# Antibody recognition of a CHAD domain-containing protein

The target was a CHAD domain-containing protein from an unclassified Lebetimonas, possibly a single domain of it. Its site comprised a loop and neighbouring helical surfaces, with both charged and nonpolar side chains.

Target sequence: MEFLDNFKSELINTEPENKVSLEKCLQILNETFLDKDDKTLHKIRIEIKKCRYTHPEYEDVLKLIQDNLGKAHDYYNCEKLRKKFNKDTGKVVKKKNKYIKKAEKVREIFVSDIFSV

Starting antibody Fv: VH: EVQLQESGPSLVKPSQTLSLTCSVTGDSITSNYWSWIRKFPGNKLEYMGYIDDDGNTFYHPSLKSRISITRDTSKNQHYLQLSSVTTEDTATYYCANHGLDYWGEGTLVTVSA VL: DIVLTQSPATLSVTPGDSVSLSCRASQSIADLLHWYQQKSHESPRLLIKYASESESGIPSRFSGSGSGTDFTLSINSVETEDFGMYFCQQSLKRQRTFGGGTKLEIK

Predicted complex (target, then binder):
Amino acid sequence: MEFLDNFKSELINTEPENKVSLEKCLQILNETFLDKDDKTLHKIRIEIKKCRYTHPEYEDVLKLIQDNLGKAHDYYNCEKLRKKFNKDTGKVVKKKNKYIKKAEKVREIFVSDIFSV
Amino acid sequence: EVQLQESGPSLVKPSQTLSLTCSVTGDSITSNYWSWIRKFPGNKLEYMGYIDDDGNTFYHPSLKSRISITRDTSKNQHYLQLSSVTTEDTATYYCANHGLDYWGEGTLVTVSA
Amino acid sequence: DIVLTQSPATLSVTPGDSVSLSCRASQSIADLLHWYQQKSHESPRLLIKYASESESGIPSRFSGSGSGTDFTLSINSVETEDFGMYFCQQSLKRQRTFGGGTKLEIK
Repeated sequence: MEFLDNFKSELINTEPENKVSLEKCLQILNETFLDKDDKTLHKIRIEIKKCRYTHPEYEDVLKLIQDNLGKAHDYYNCEKLRKKFNKDTGKVVKKKNKYIKKAEKVREIFVSDIFSV
Repeated sequence: EVQLQESGPSLVKPSQTLSLTCSVTGDSITSNYWSWIRKFPGNKLEYMGYIDDDGNTFYHPSLKSRISITRDTSKNQHYLQLSSVTTEDTATYYCANHGLDYWGEGTLVTVSA
Repeated sequence: DIVLTQSPATLSVTPGDSVSLSCRASQSIADLLHWYQQKSHESPRLLIKYASESESGIPSRFSGSGSGTDFTLSINSVETEDFGMYFCQQSLKRQRTFGGGTKLEIK
């Protein structure tokens, strides 16, 4: 499959509901993760999982982003639990933000590579 | 378990076309991407390209004018053709899955007059 | 093309030594760097994926580190079966590239 040759002509896919057009995947990745709230990052992670299934030519990049956002989501759930019991969240929030930043770094490099060439 | 096996001639004359077959067992070739990689004398590895689950291809830019990767889904095989070979194409040729975690045994192809 | 430069080209060690193999990328590739071992007469074997994730069944003496442009494969207490070639490989681009390799040999 030619990535650029297929980009526009195969945007609409009649396949099962877990398939996502490449254009939509790139739109998601063209926005920084750093200004998104935790619920939005979780939705983004779900869409990236669909993108991995649909576009295995980018599996490694998308898996790395998904894994880091997944770790951030785990710490977000831990943060919610600690707030519920009036416990300190500082270390958990720091770890959550670490993984959001890791996912963001991969996103920046990938988008810079894809759109510059 | 996915298994891959390369086959084809071990000696090819300059200017001829190198033709290799990758036989895949344990998976359908239409459910994955399949790659060709070669290792030159001196241990240099070069990723040559892949064929995707729809039969579309991606090729190393330096090979684009000479390379063809095709498939026969009824035989569960994919094929490498490299035209106009020179002695610089002497290498061990491997087929692999997309993730490059399953490799065939490799086959040495010597290009010699 | 993303160029991966491995050093040293050859590393001579005695079994029991601990060693580090270097891979440097010509541009940032984040953690999209993978390590392979290839022994004589064998196909490449994936050891480490995504810079630091060990593949299933790989001995714990192998570990990977680094991110961006500088990556290291570490072998803690080299065993006789570890001698052979080691390659790094990047997967940021569809055009995968491999490093030139480091030969690990007995001293």

Antibody residues carry the prefix HC (heavy chain) or LC (light chain) and are numbered sequentially along each chain; unprefixed residues belong to the target. Each design was compared with the parent, the best design up to that point. All structures and binding effects here were inferred by computation, not observed in experiments.

## 1. LC Y50K

LC Y50, in CDR-L2, hydrogen-bonded to D60 and lay against D60 and K63. Replacing it with lysine was predicted to weaken binding. The complex could not be modelled reliably. Lysine might have paired with D60, but it probably missed the ring's packing and brought positive charge near K63.

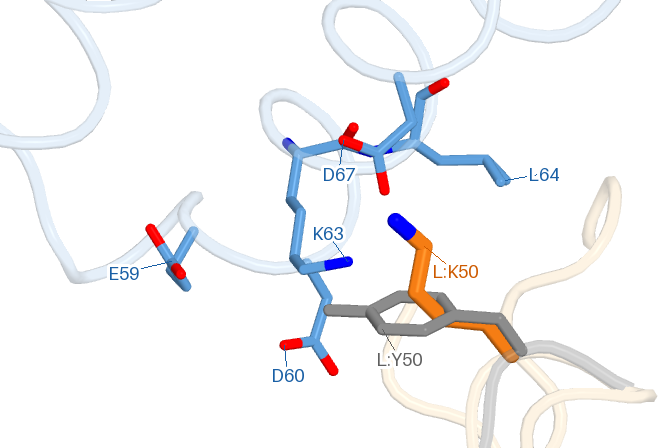
LC Y50K near target D60 and K63, with the old side chain gray, the new one orange and target residues blue. Only one of the repeated predictions is pictured each time, with dashes for its possible hydrogen bonds; some don't hold up in repeat predictions, and the text doesn't count them.

## 2. LC L92K

In CDR-L3, LC L92 rested against I109 and F110. The lysine design ranked lower, with no dependable binding geometry. A charged group was probably ill suited to this hydrophobic patch.

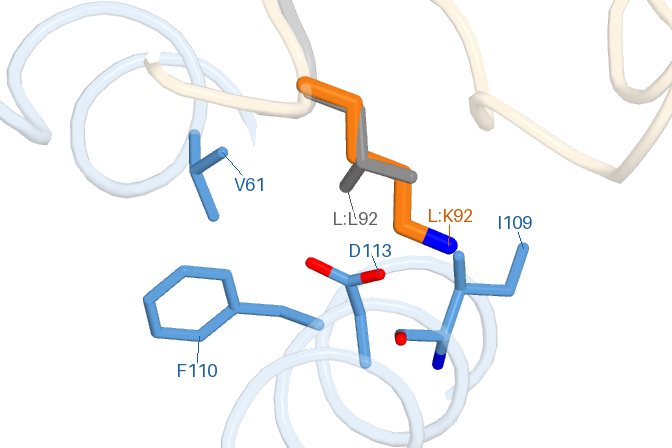
LC L92K beside target I109 and F110.

## 3. LC L92Y

Tyrosine was next placed at the same leucine's contact with I109 and F110. Predicted affinity was lower, and the pose was uncertain. Together with the lysine result, this suggested that the patch preferred a compact, wholly nonpolar side chain.

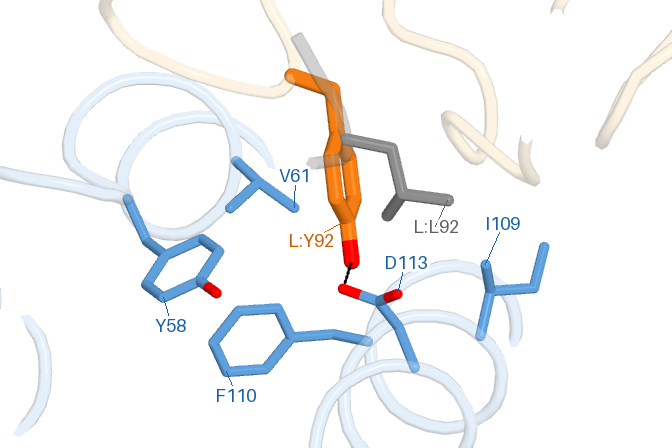
LC L92Y with target V61, I109 and F110.

## 4. LC Y50E + LC S91N

LC Y50 and LC S91, the latter in CDR-L3, both touched D60 and hydrogen-bonded to it. The combined change ranked worse and gave no trustworthy complex. Glutamate could have repelled D60 and asparagine could have crowded it, but their effects were not separable here.

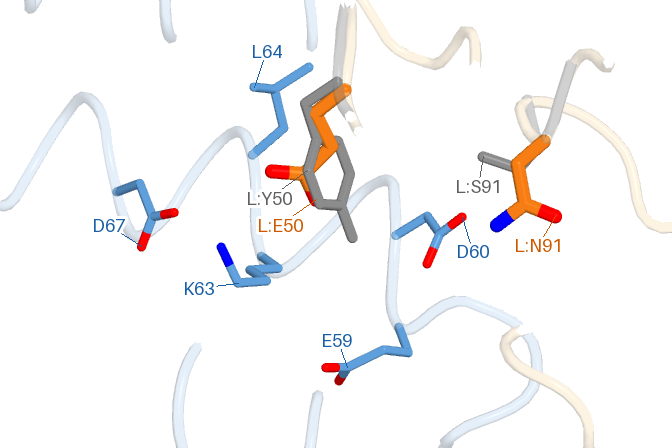
LC Y50E + LC S91N around target D60 and K63.

## 5. LC L32Y

LC L32, in CDR-L1, nestled against D60, V61 and L64. Tyrosine there was predicted to weaken binding. The antibody's placement became doubtful, perhaps because the larger ring did not fit where leucine had met the helix.

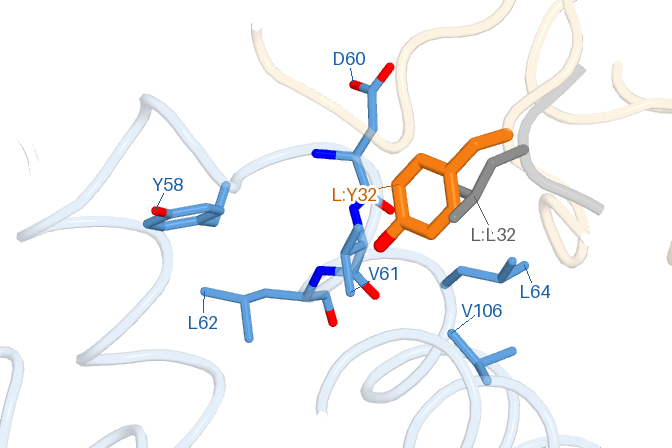
LC L32Y facing target D60, V61 and L64.

## 6. LC H34S

Also in CDR-L1, LC H34 made a hydrogen bond to D60. With serine in its place, the design ranked lower. No convincing pose emerged. Serine can donate a hydrogen bond, but it was probably too short to reach the carboxylate.

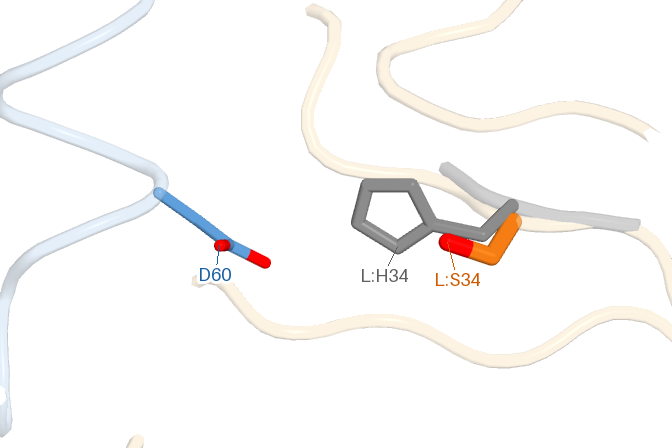
LC H34S and target D60.

## 7. LC K93I + LC R96N

Within CDR-L3, LC K93 formed a salt bridge with D113, while LC R96 only grazed E57. Predicted affinity was lower for the double change, whose contacts could not be assigned with confidence. Removing positive charge opposite acidic residues was a plausible cause, though neither change could be blamed alone.

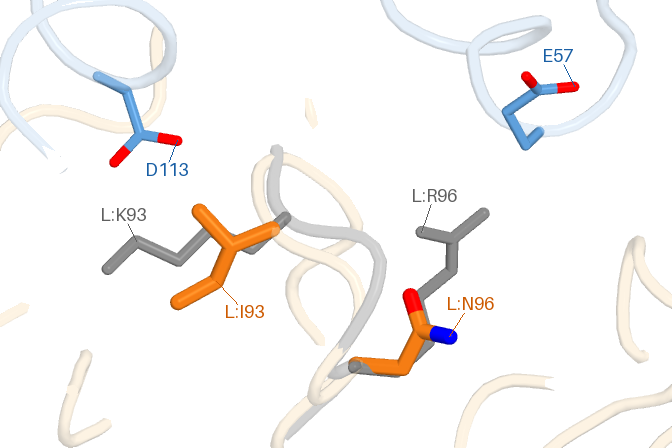
LC K93I + LC R96N with target E57 and D113.

## 8. LC Y50W

This change put a larger aromatic in place of the tyrosine that touched K63 and hydrogen-bonded to D60. The design ranked worse, and its binding mode was unresolved. Since lysine and tryptophan had both fared poorly, the site seemed to need tyrosine's particular combination of ring size and hydroxyl.

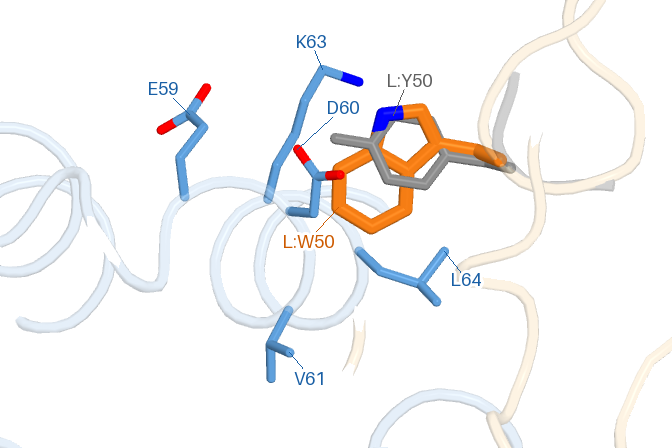
LC Y50W near target D60, K63 and L64.

## 9. LC K93R

Arginine replaced the lysine that lay against D113 and formed a salt bridge with it. The change was predicted to strengthen binding greatly, and this design became the parent.

LC R93 kept the salt bridge, while LC Q27 gained a hydrogen bond to D113 and LC L92 also came to touch that residue. Elsewhere, LC D31 drew back from L64, and LC E53 no longer sat near the like charge of D67. Arginine's broad guanidinium group suits a carboxylate, and it may have settled the light chain into a more favorable position.

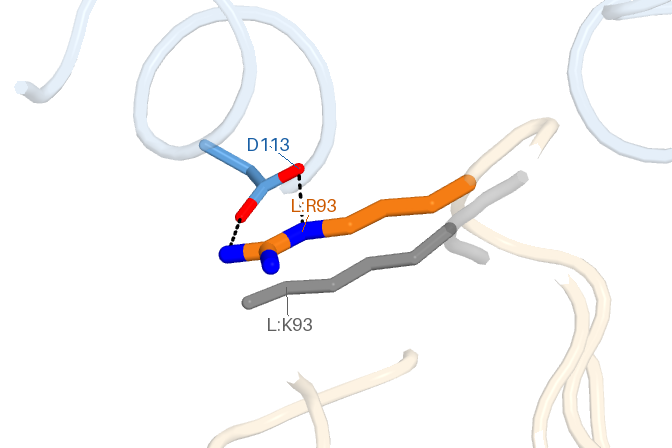
LC K93R opposite target D113.

## 10. LC D31E

In the new parent, LC D31 of CDR-L1 merely brushed L64. Glutamate ranked higher and was carried forward. The longer side chain reached V106 as well as L64, but both contacts were faint and did little to explain the gain.

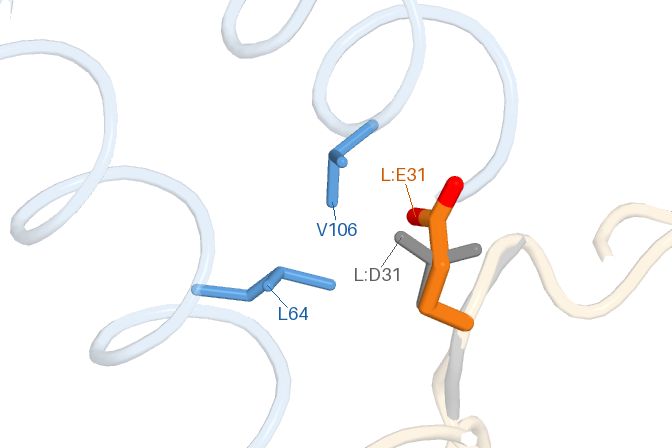
LC D31E near target L64 and V106.

## 11. LC R93V

LC R93, the salt-bridge partner of D113, was changed to valine. Predicted affinity was far lower. Valine still touched D113 but could not pair with its charge, which suggested that the ionic interaction mattered much more than simple contact.

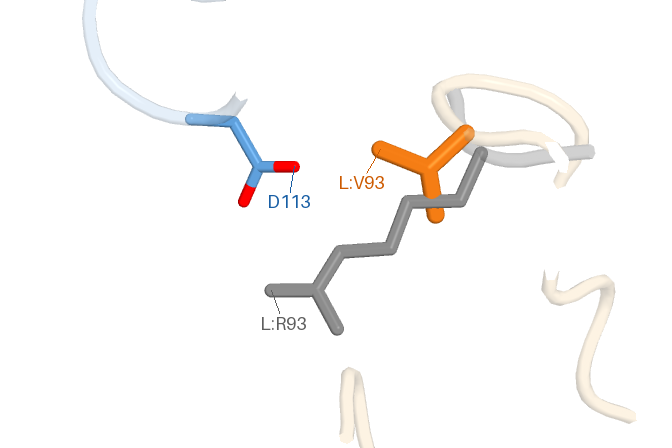
LC R93V opposite target D113.

## 12. LC S91N

The serine that touched and hydrogen-bonded to D60 was now changed to asparagine on its own. This design ranked far worse and could not be placed reliably on the target. Although asparagine is also a donor, the space beside D60 probably favored a small hydroxyl over a bulkier amide.

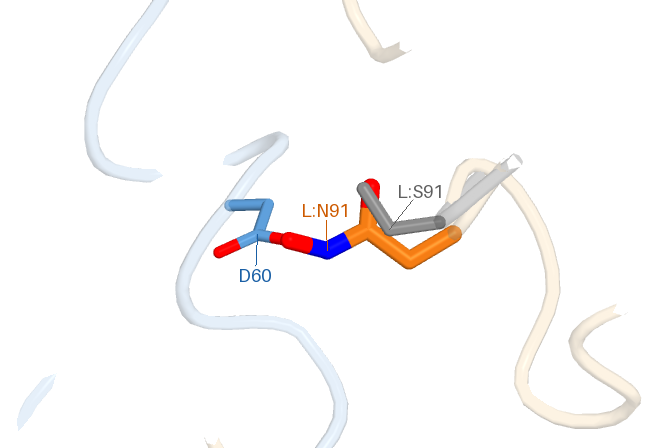
LC S91N beside target D60.

## 13. HC H98Y + HC D101E

Both positions lay in CDR-H3, where HC H98 hydrogen-bonded to the backbone of P56 and HC D101 had no persistent contact with the target. Together the changes were predicted to strengthen binding, and both passed into the parent.

HC Y98 lay against E57 and hydrogen-bonded to its backbone, while HC E101 stayed clear of the target. The tyrosine may have fitted the loop better, but the gain could be credited only to the pair.

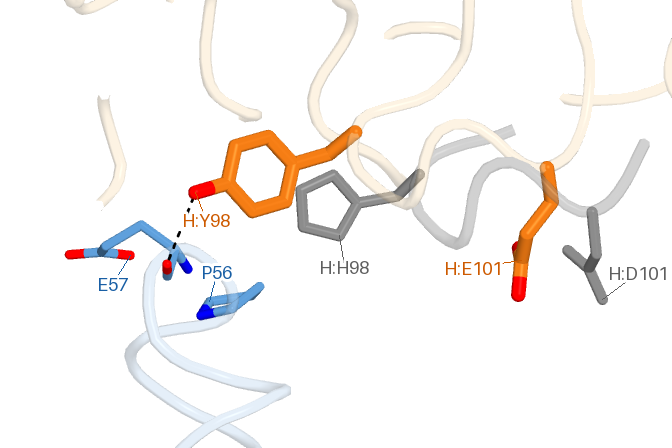
HC H98Y + HC D101E with target P56 and E57.

## 14. HC S31N + HC N32H

Neither of these CDR-H1 residues made lasting contact with the target. The design ranked about level with the parent and was not retained. The new side chains also stayed outside the interface, which probably explained the neutral result.

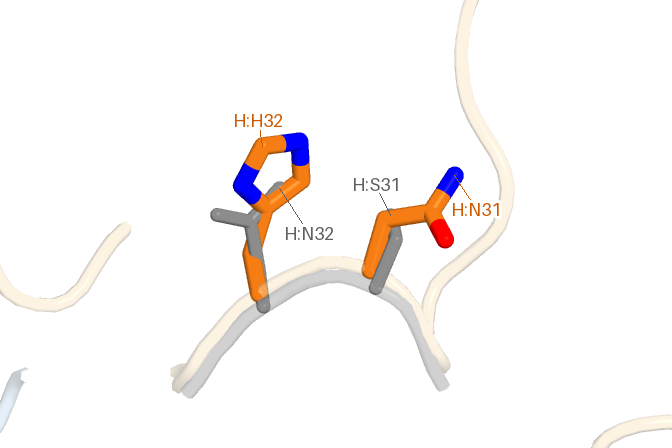
HC S31N + HC N32H, with no target residue near enough to be drawn.

## 15. HC N32H

Histidine was then introduced alone at HC N32, which did not engage the target. Predicted affinity was essentially unchanged, and the parent stayed. The histidine again found no partner, so the preceding result was unlikely to have hidden two opposing effects.

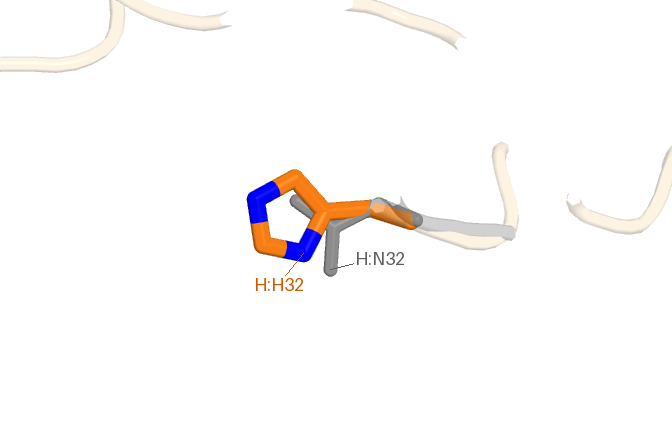
HC N32H, with no target residue within drawing range.

## 16. HC Y98R

Arginine replaced the tyrosine that rested on E57 and hydrogen-bonded to its backbone. The design ranked far lower.

HC R98 touched P56 and E59 instead and formed a salt bridge with E59. HC Y50 gained contact with E57, and HC D54 formed a salt bridge with K19. These additions did not explain the decline; possibly the cost of stripping water from a charged group beside the loop outweighed them.

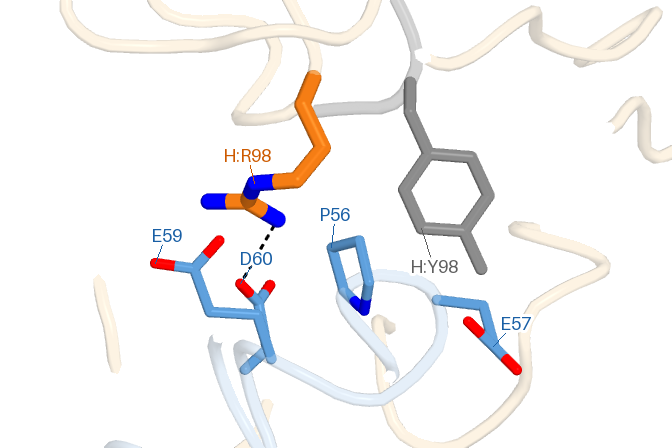
HC Y98R among target P56, E57, E59 and D60.

## 17. LC E55M

LC E55, in CDR-L2, had no regular partner on the target. With methionine, the design ranked about the same and was not kept. Methionine likewise stayed out of contact, and a new salt bridge from LC K49 to D60 brought no evident benefit.

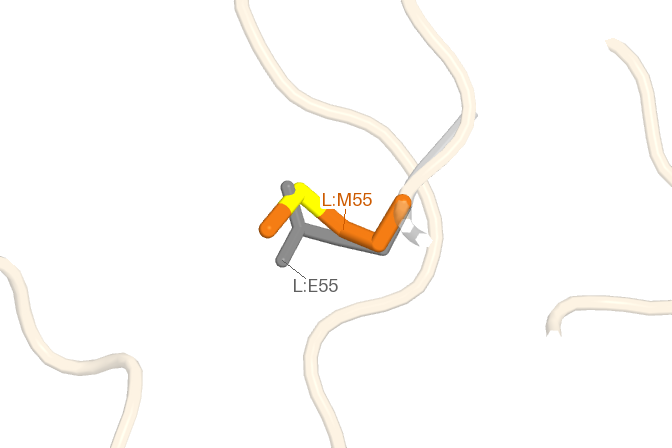
LC E55M, with no target residue close enough to be shown.

## 18. HC Y98I

Isoleucine took the place of the tyrosine that contacted E57 and hydrogen-bonded to its backbone. Predicted affinity was about equal to that of the parent, which was retained.

HC I98 lay against P56 and E57 without the hydrogen bond. Meanwhile LC R96 bonded to the E57 backbone, HC Y50 touched E57, and LC K49 formed a salt bridge with D60. Nonpolar packing and these adjustments may have compensated, so the tyrosine hydroxyl appeared dispensable.

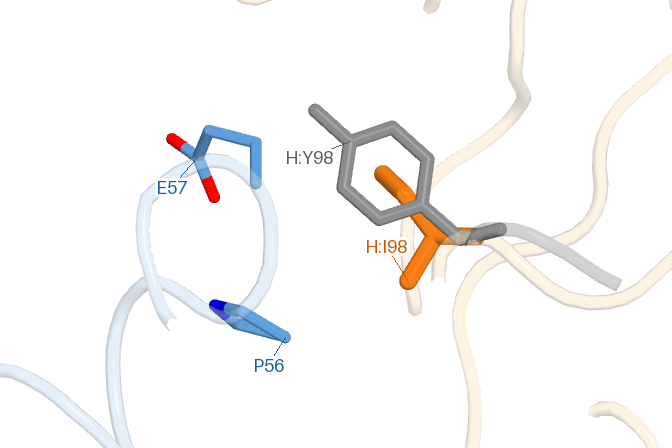
HC Y98I against target P56 and E57.

## The final design and the target's preferences

The best design overall was design 13, carrying LC D31E + LC K93R + HC H98Y + HC D101E. It ranked far better than the starting antibody, and its interface was modelled with confidence.

Final antibody Fv: VH: EVQLQESGPSLVKPSQTLSLTCSVTGDSITSNYWSWIRKFPGNKLEYMGYIDDDGNTFYHPSLKSRISITRDTSKNQHYLQLSSVTTEDTATYYCANYGLEYWGEGTLVTVSA VL: DIVLTQSPATLSVTPGDSVSLSCRASQSIAELLHWYQQKSHESPRLLIKYASESESGIPSRFSGSGSGTDFTLSINSVETEDFGMYFCQQSLRRQRTFGGGTKLEIK

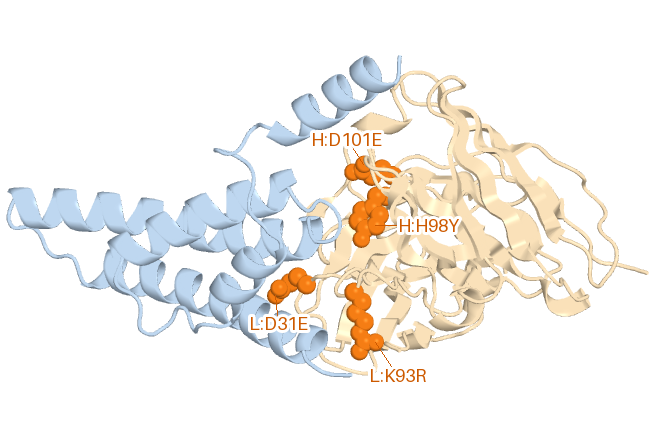
The whole final complex, with the target pale blue, the antibody pale orange and side chains that differ from the start as orange spheres.

The predictions favored preserving the hydrogen-bond donors around D60: LC H34, LC Y50 and the small LC S91. They favored leucine at LC 32, against V61 and L64, and at LC 92, against I109 and F110. Opposite D113 they favored a positive charge at LC 93, with arginine well ahead of lysine. At the nearby edge, glutamate was preferred to aspartate at LC 31.

The loop from P56 to Y58 was held by HC Y33, HC Y98 and LC R94. Of these, only HC 98 was varied, and tyrosine and isoleucine served about equally there.

The predictions disfavored resizing the donors around D60, putting bulk or charge in place of the leucines, removing the charge at LC 93, and placing arginine at HC 98. Changes at the noncontacting HC 31, HC 32 and LC 55 made little difference, and an added salt bridge did not in itself bring higher predicted affinity.